A binding site built from β-strands, with lysines and glutamates set among small polar and aliphatic residues, asks a binder to pair charges and cover nonpolar surface at the same time. The site considered here belongs to hydroxymyristoyl-ACP dehydratase from Bacteroidaceae, and the binder is a 114-residue nanobody. All structures and binding outcomes below are computed predictions, not measurements.

Target sequence: MLLENFYKIIHIKEREDGKQEIEIELNPGHVLYQGHFPGQPVVPGVCTLQIIKESAEQIASQPLQYVQIASSKFLSAINPLETPLLQLFIRLEKTEEHLFKLQAEGICNGKEFIKLKAVLMASKYQ

Starting nanobody: QVQLQESGGGLVQAGGSLRLSCAASGSISDIDEAGWYRQAPGKQREFVAISIAGLDLYAGSVKGRFTISRDNAKNTVYLQMNSLEPEDTAVYYCNVDIDFKEYWGQGTQVTVSA

Modelled complex:
Amino acid sequence: MLLENFYKIIHIKEREDGKQEIEIELNPGHVLYQGHFPGQPVVPGVCTLQIIKESAEQIASQPLQYVQIASSKFLSAINPLETPLLQLFIRLEKTEEHLFKLQAEGICNGKEFIKLKAVLMASKYQ
Amino acid sequence: QVQLQESGGGLVQAGGSLRLSCAASGSISDIDEAGWYRQAPGKQREFVAISIAGLDLYAGSVKGRFTISRDNAKNTVYLQMNSLEPEDTAVYYCNVDIDFKEYWGQGTQVTVSA
């Protein structure tokens, strides 16, 4: 899990095109925002990557980790006080044993905030 | 806009080899992903091979027999198919992803006879 009480998943819905739609509610009162940034909270980009990974873990029903990010675009900043709701659209395709291709997009307040293509691996202990 | 054209399909006896080519109308040196998928009659399209983030990944049924590659100078993606089996019979599609846009070819038929 990311930081305690950072967000929660509201809904997961499978679309007809095979993507999963995930609705996220951020916690705008999270202590992290006291330092990032005082008076103007912004969701850190690394947290959005973690939220996407944890959403993919829900879809796959197992722990995952990033193996490699093929491409990413951070398209807009998120102020959780203004727009605490995120929509994610995730396609997770099993490829080789224990490997998954991830394709994700994030929308906040009608604007894209991230586009991501990556390879994930089942995190079985180690 | 990128257009893709597959070629190299055909009829081959089991145990034989084919090399599929996927010619792109533009440069493929900046692609995020290149891949091959196949669809047999009455079945869903299935993953065969992809090249992504410096990794080449294969479906279990073709691993060790098929090899994906590309030649950036010719703007072409390849699938070398060896030790072909009748179960490999399908229409094979290439695809590429450039700047989060996905492009697909029209497909080429591969038929493997016993």

Residues are numbered sequentially along each chain, not by an antibody scheme. Mutations are always in the nanobody, and each mutant is compared with the parent sequence, meaning the best design up to that point.

I52L+A53Y is worth a look because it is predicted to impair binding severely. In the parent sequence, I52 of CDR2 rests against target A70, K101, K117 and V119, while its neighbor A53 meets target Q68 and A70. The mutant cannot be placed reliably on the target. Crowding by the tyrosine ring is plausible, but this pair does not separate the two mutations, and neither is kept.

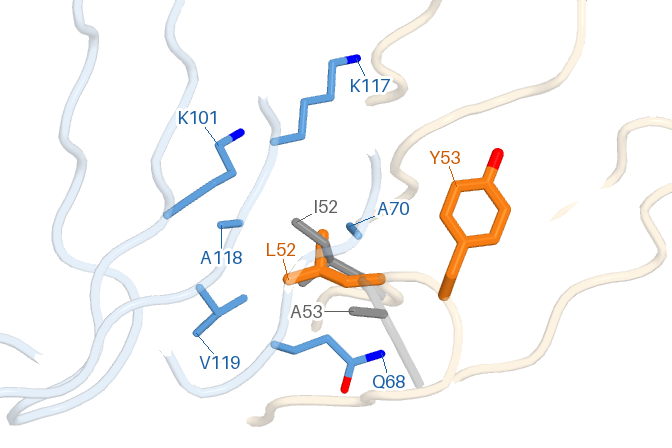
I52L+A53Y near target Q68, A70, K101, K117 and V119, with old side chains in gray, new ones in orange and target residues in blue. Throughout, dashed lines are the polar contacts of just the one model drawn; the text counts only contacts that most of the models share.

The predicted effect of E33D+A53G on binding is favorable. In CDR1, D33 keeps the salt bridges to target K101 and K117 but gives up the glutamate's packing against K101. In CDR2, G53 trades the alanine's packing for a backbone hydrogen bond to target Q68. Elsewhere, binder Y37 gains packing with target E93 and binder F100 with target S72 and K117, while I52 loses its contact with that lysine. The smaller residues may let the surfaces settle together differently. This double mutant becomes the parent sequence.

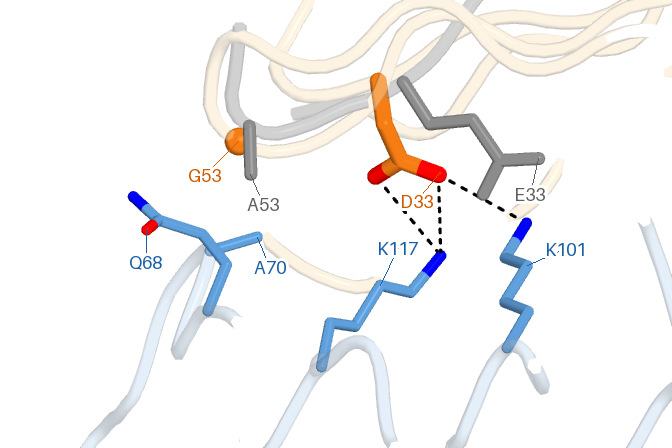
E33D+A53G with target Q68, A70, K101 and K117.

All told, the G53S mutant is predicted to bind far more weakly. Where the glycine backbone hydrogen-bonds to target Q68, serine leaves no dependable model of the complex. Even a small polar side chain may crowd this spot or disturb the loop's conformation.

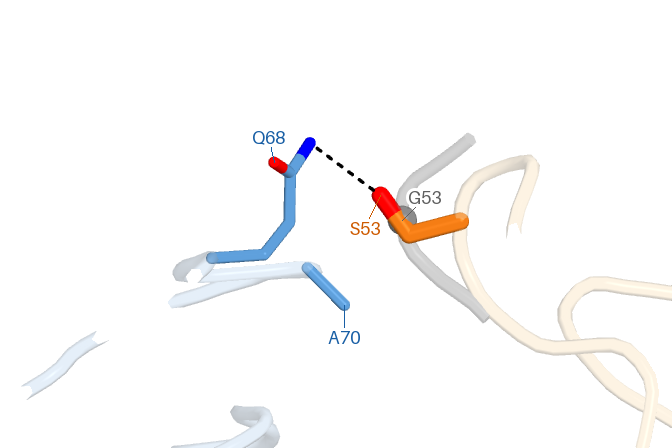
G53S beside target Q68 and A70.

G53D+D56E is notable for greatly impairing modeled binding. Within the parent's CDR2, G53 bonds to target Q68 and D56 only grazes target E96. The mutant has no well-defined binding position, so the loss cannot be traced to a contact or assigned to either mutation.

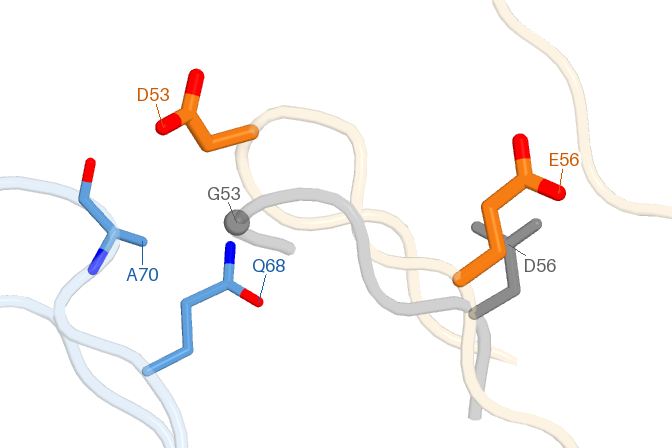
G53D+D56E with target Q68 and A70.

For G53V, the computed effect on binding is strongly unfavorable. No reliable complex emerges in which to look for the hydrogen bond to target Q68. A β-branched residue adds bulk and restricts the backbone, and either could be responsible.

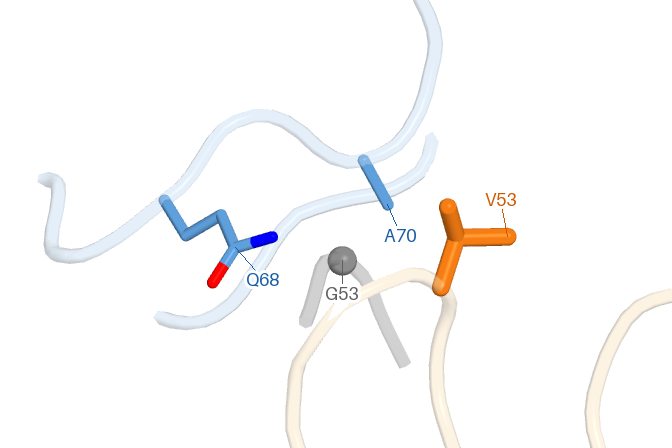
G53V next to target Q68 and A70.

Overall, the I52N mutant is expected to bind much more weakly. Isoleucine offers a hydrocarbon surface to target A70, K101 and V119, and a polar amide is presumably a poor substitute there. The mutant's own placement is too uncertain to interpret.

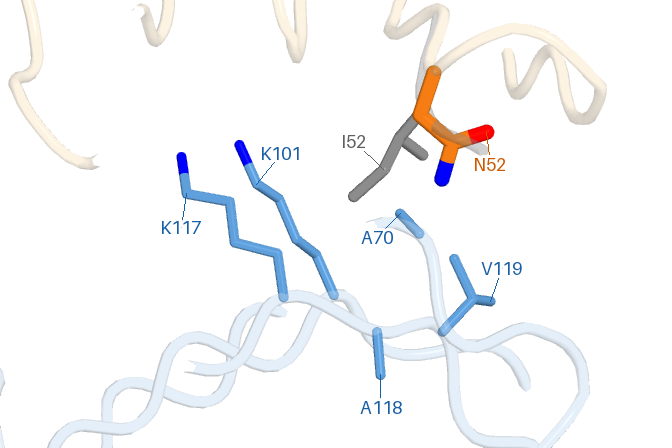
I52N laid onto the parent's pose, with target A70, K101, K117 and V119.

I52V deserves attention because it sharply reduces predicted binding. Valine remains nonpolar and β-branched, yet the mutant finds no convincing position on the target. The carbon it lacks may be needed to fill the space among target A70, K101 and V119.

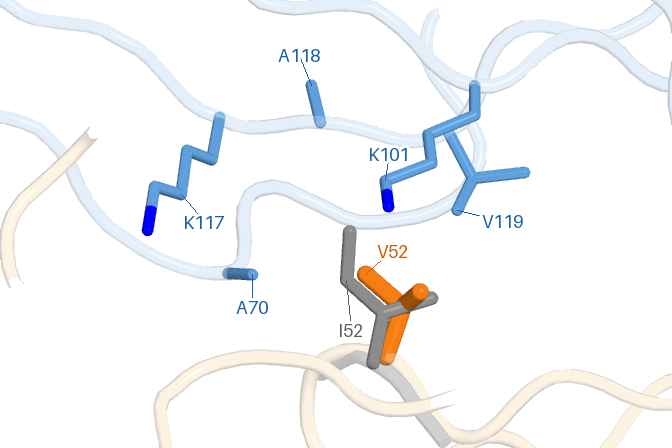
I52V among target A70, K101, K117 and V119.

The modeled effect of G53L on binding is highly unfavorable. The parent's arrangement, with the glycine backbone bonded to target Q68, gives way to an uncertain one. Leucine is not β-branched, so branching next to the backbone cannot be the whole difficulty at this position.

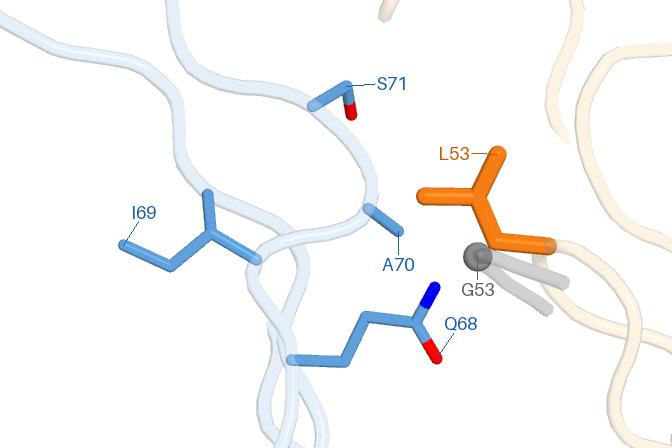
G53L alongside target Q68, I69, A70 and S71.

On balance, the D97W mutant is predicted to bind more weakly. D97 in CDR3 lies against target K117 and forms a salt bridge with it. With tryptophan, the nanobody docks differently, and W97 contacts target L32, G35, H36 and F37 and hydrogen-bonds to the G35 backbone. These new contacts do not make up for the change, which suggests that the charge pair helps anchor the original arrangement.

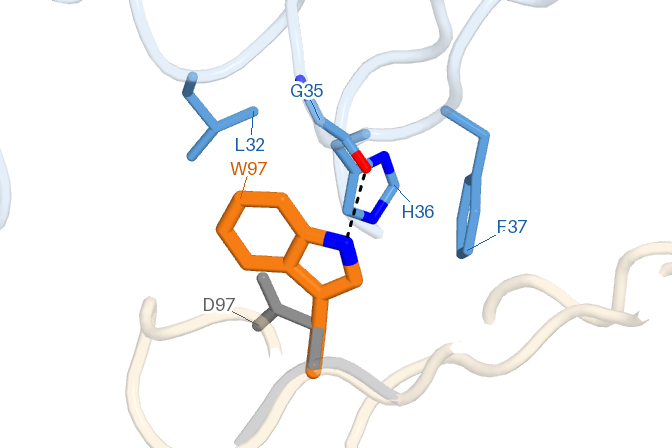
D97W with the parent laid onto the mutant's pose, near target L32, G35, H36 and F37.

I52L is of interest because it impairs predicted binding on its own. Leucine touches target A70, K101 and V119 just as isoleucine does, so the contacts do not explain the loss, although a less exact fit might. The penalty is smaller than for I52L+A53Y, which hints at a further cost from the tyrosine, though the parents differ.

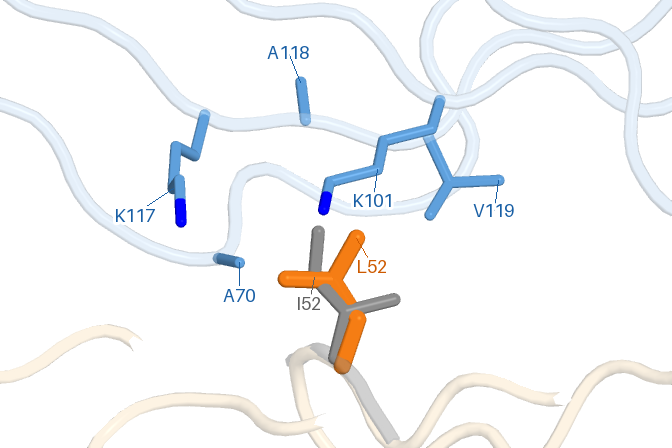
I52L with target A70, K101, K117 and V119.

For I50V, the predicted effect on binding is favorable. I50 in CDR2 presses against target K101, whereas the shorter valine hardly reaches it. Reduced contact does not itself explain a gain, but the lysine may have more room to pair with binder D33. V50 joins D33 and G53 in the parent sequence.

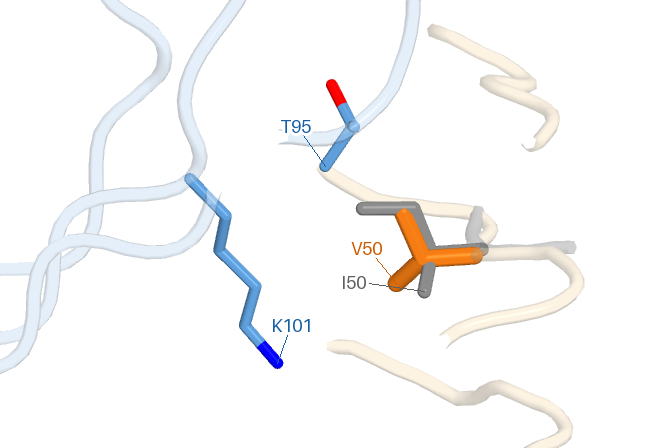
I50V near target T95 and K101.

All told, the G53E mutant binds far more weakly in the prediction. In the current parent, G53 only brushes target Q68 and A70, yet glutamate leaves the complex without a trustworthy geometry. Light contact evidently need not mean that a position is free to vary.

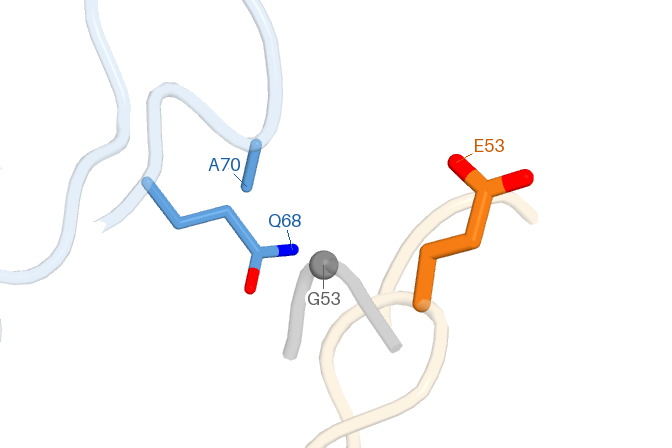
G53E beside target Q68 and A70.

D32N is worth a look because it improves predicted binding. D32 in CDR1 makes no consistent contact, whereas N32 sits against target S71 and hydrogen-bonds to it. The amide is nearly the same size as the carboxylate, but it can donate hydrogen bonds and costs less to remove from water, which probably suits a neutral serine partner. N32 is carried into the parent sequence.

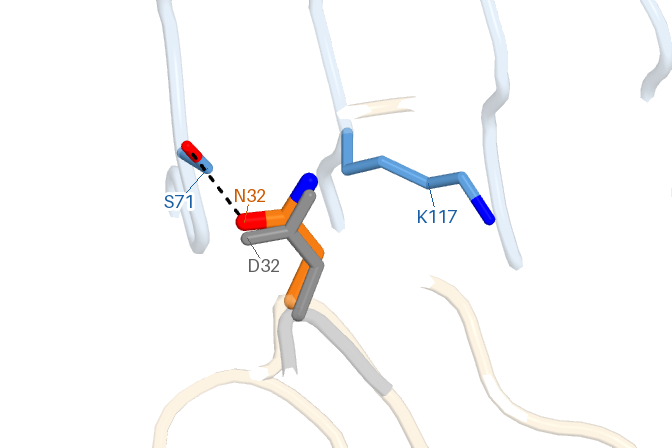
D32N with target S71 and K117.

The computed effect of the reversion D33E on binding is unfavorable. Both acids form salt bridges with target K101 and K117. Glutamate also packs against both lysines, and binder Y37 gains a hydrogen bond to target K101, so the contacts alone would suggest the opposite result. Aspartate may hold the charge in place with less crowding or less loss of flexibility. This comparison isolates a benefit of D33, which stays, while the separate contribution of A53G is unresolved.

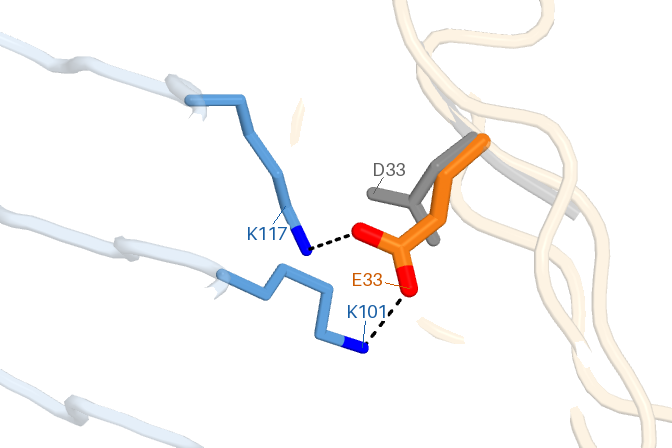
D33E facing target K101 and K117.

Overall, the G54Q mutant is predicted to bind about as well as the parent sequence. G54 in CDR2 has no persistent partner, while in the mutant both Q54 and I52 make backbone hydrogen bonds to target Q68. These bring no evident gain, perhaps because they replace bonds to water, and the mutation is not kept.

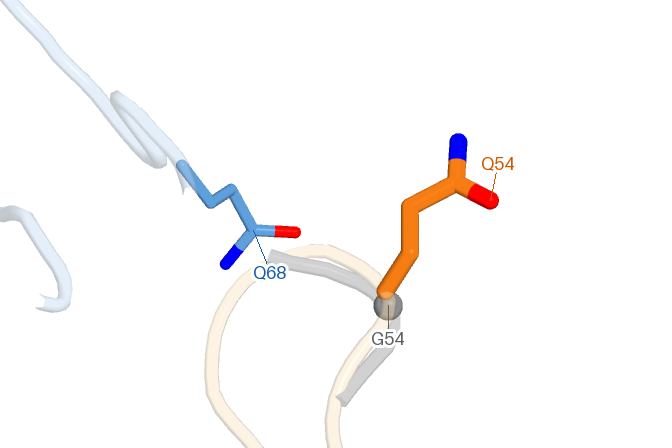
G54Q next to target Q68.

D30S is notable for leaving modeled binding essentially unchanged. Neither aspartate nor serine at this CDR1 position engages the target steadily, so the charge appears to matter little here. The parent sequence retains D30.

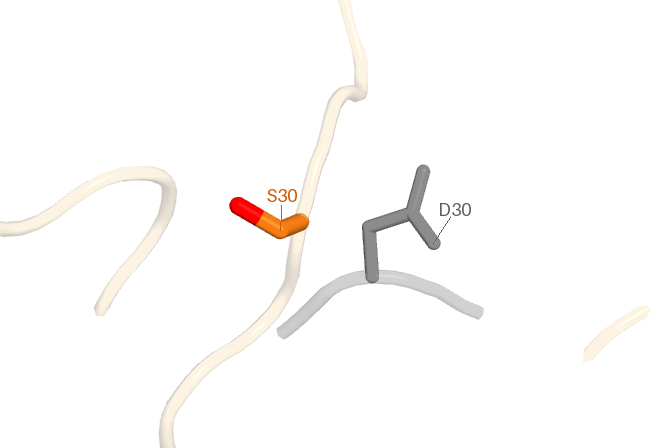
D30S, with no target residue close enough to be drawn.

The predicted effect of G53R on binding is strongly unfavorable. R53 keeps the backbone hydrogen bond to target Q68, and it also lies against target A70 and hydrogen-bonds to that residue's backbone. These contacts do not account for the loss. Since polar, nonpolar, acidic and basic replacements all fare badly, crowding or loop strain is a likelier common cause than charge.

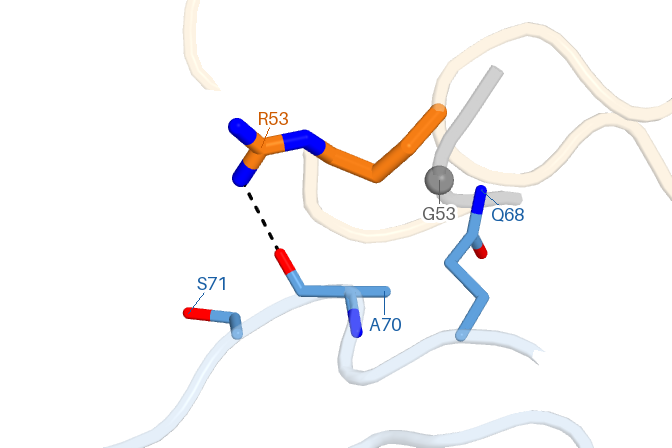
G53R alongside target Q68, A70 and S71.

The best design overall carries D32N+E33D+I50V+A53G. It is predicted to bind far better than the starting nanobody, and its interface is modeled with confidence.

Final nanobody: QVQLQESGGGLVQAGGSLRLSCAASGSISDINDAGWYRQAPGKQREFVAVSIGGLDLYAGSVKGRFTISRDNAKNTVYLQMNSLEPEDTAVYYCNVDIDFKEYWGQGTQVTVSA

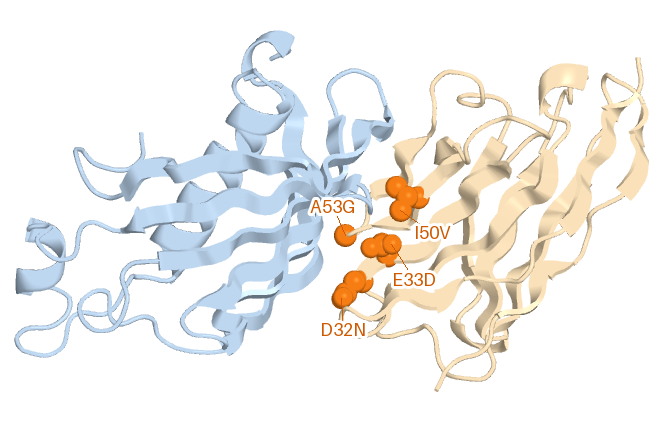
The whole final complex, with the target in pale blue, the nanobody in pale orange and the side chains that differ from the start as orange spheres.

The predictions favor a binder that meets this target's lysines with short acidic side chains. Binder D33 pairs with target K101 and K117, D97 with target K117, and D99 with target K73. Aspartate is preferred over glutamate at position 33 and over tryptophan at 97. Opposite the uncharged target S71, however, position 32 does better with a neutral amide.

In CDR2, the favored combination is valine at 50, isoleucine at 52 against target A70, K101 and V119, and glycine at 53 with its backbone bonded to target Q68. Around this core, binder F100 covers target S71 to K73 and K115 to K117. Binder F47, L55 and L57 together pack against target T95, E96 and V119, while binder Y37 hydrogen-bonds to target E93, and the binder's Y58 backbone and K63 side chain engage target E96. These surrounding positions, like D99, are not varied, so their roles rest on the modeled structure alone.

The predictions disfavor anything larger than alanine at position 53, even conservative substitutes for I52, a longer acid at 33 and a bulky aromatic in place of D97. On this surface they reward compact, chemically matched side chains, and additional contacts alone are a poor guide to improvement.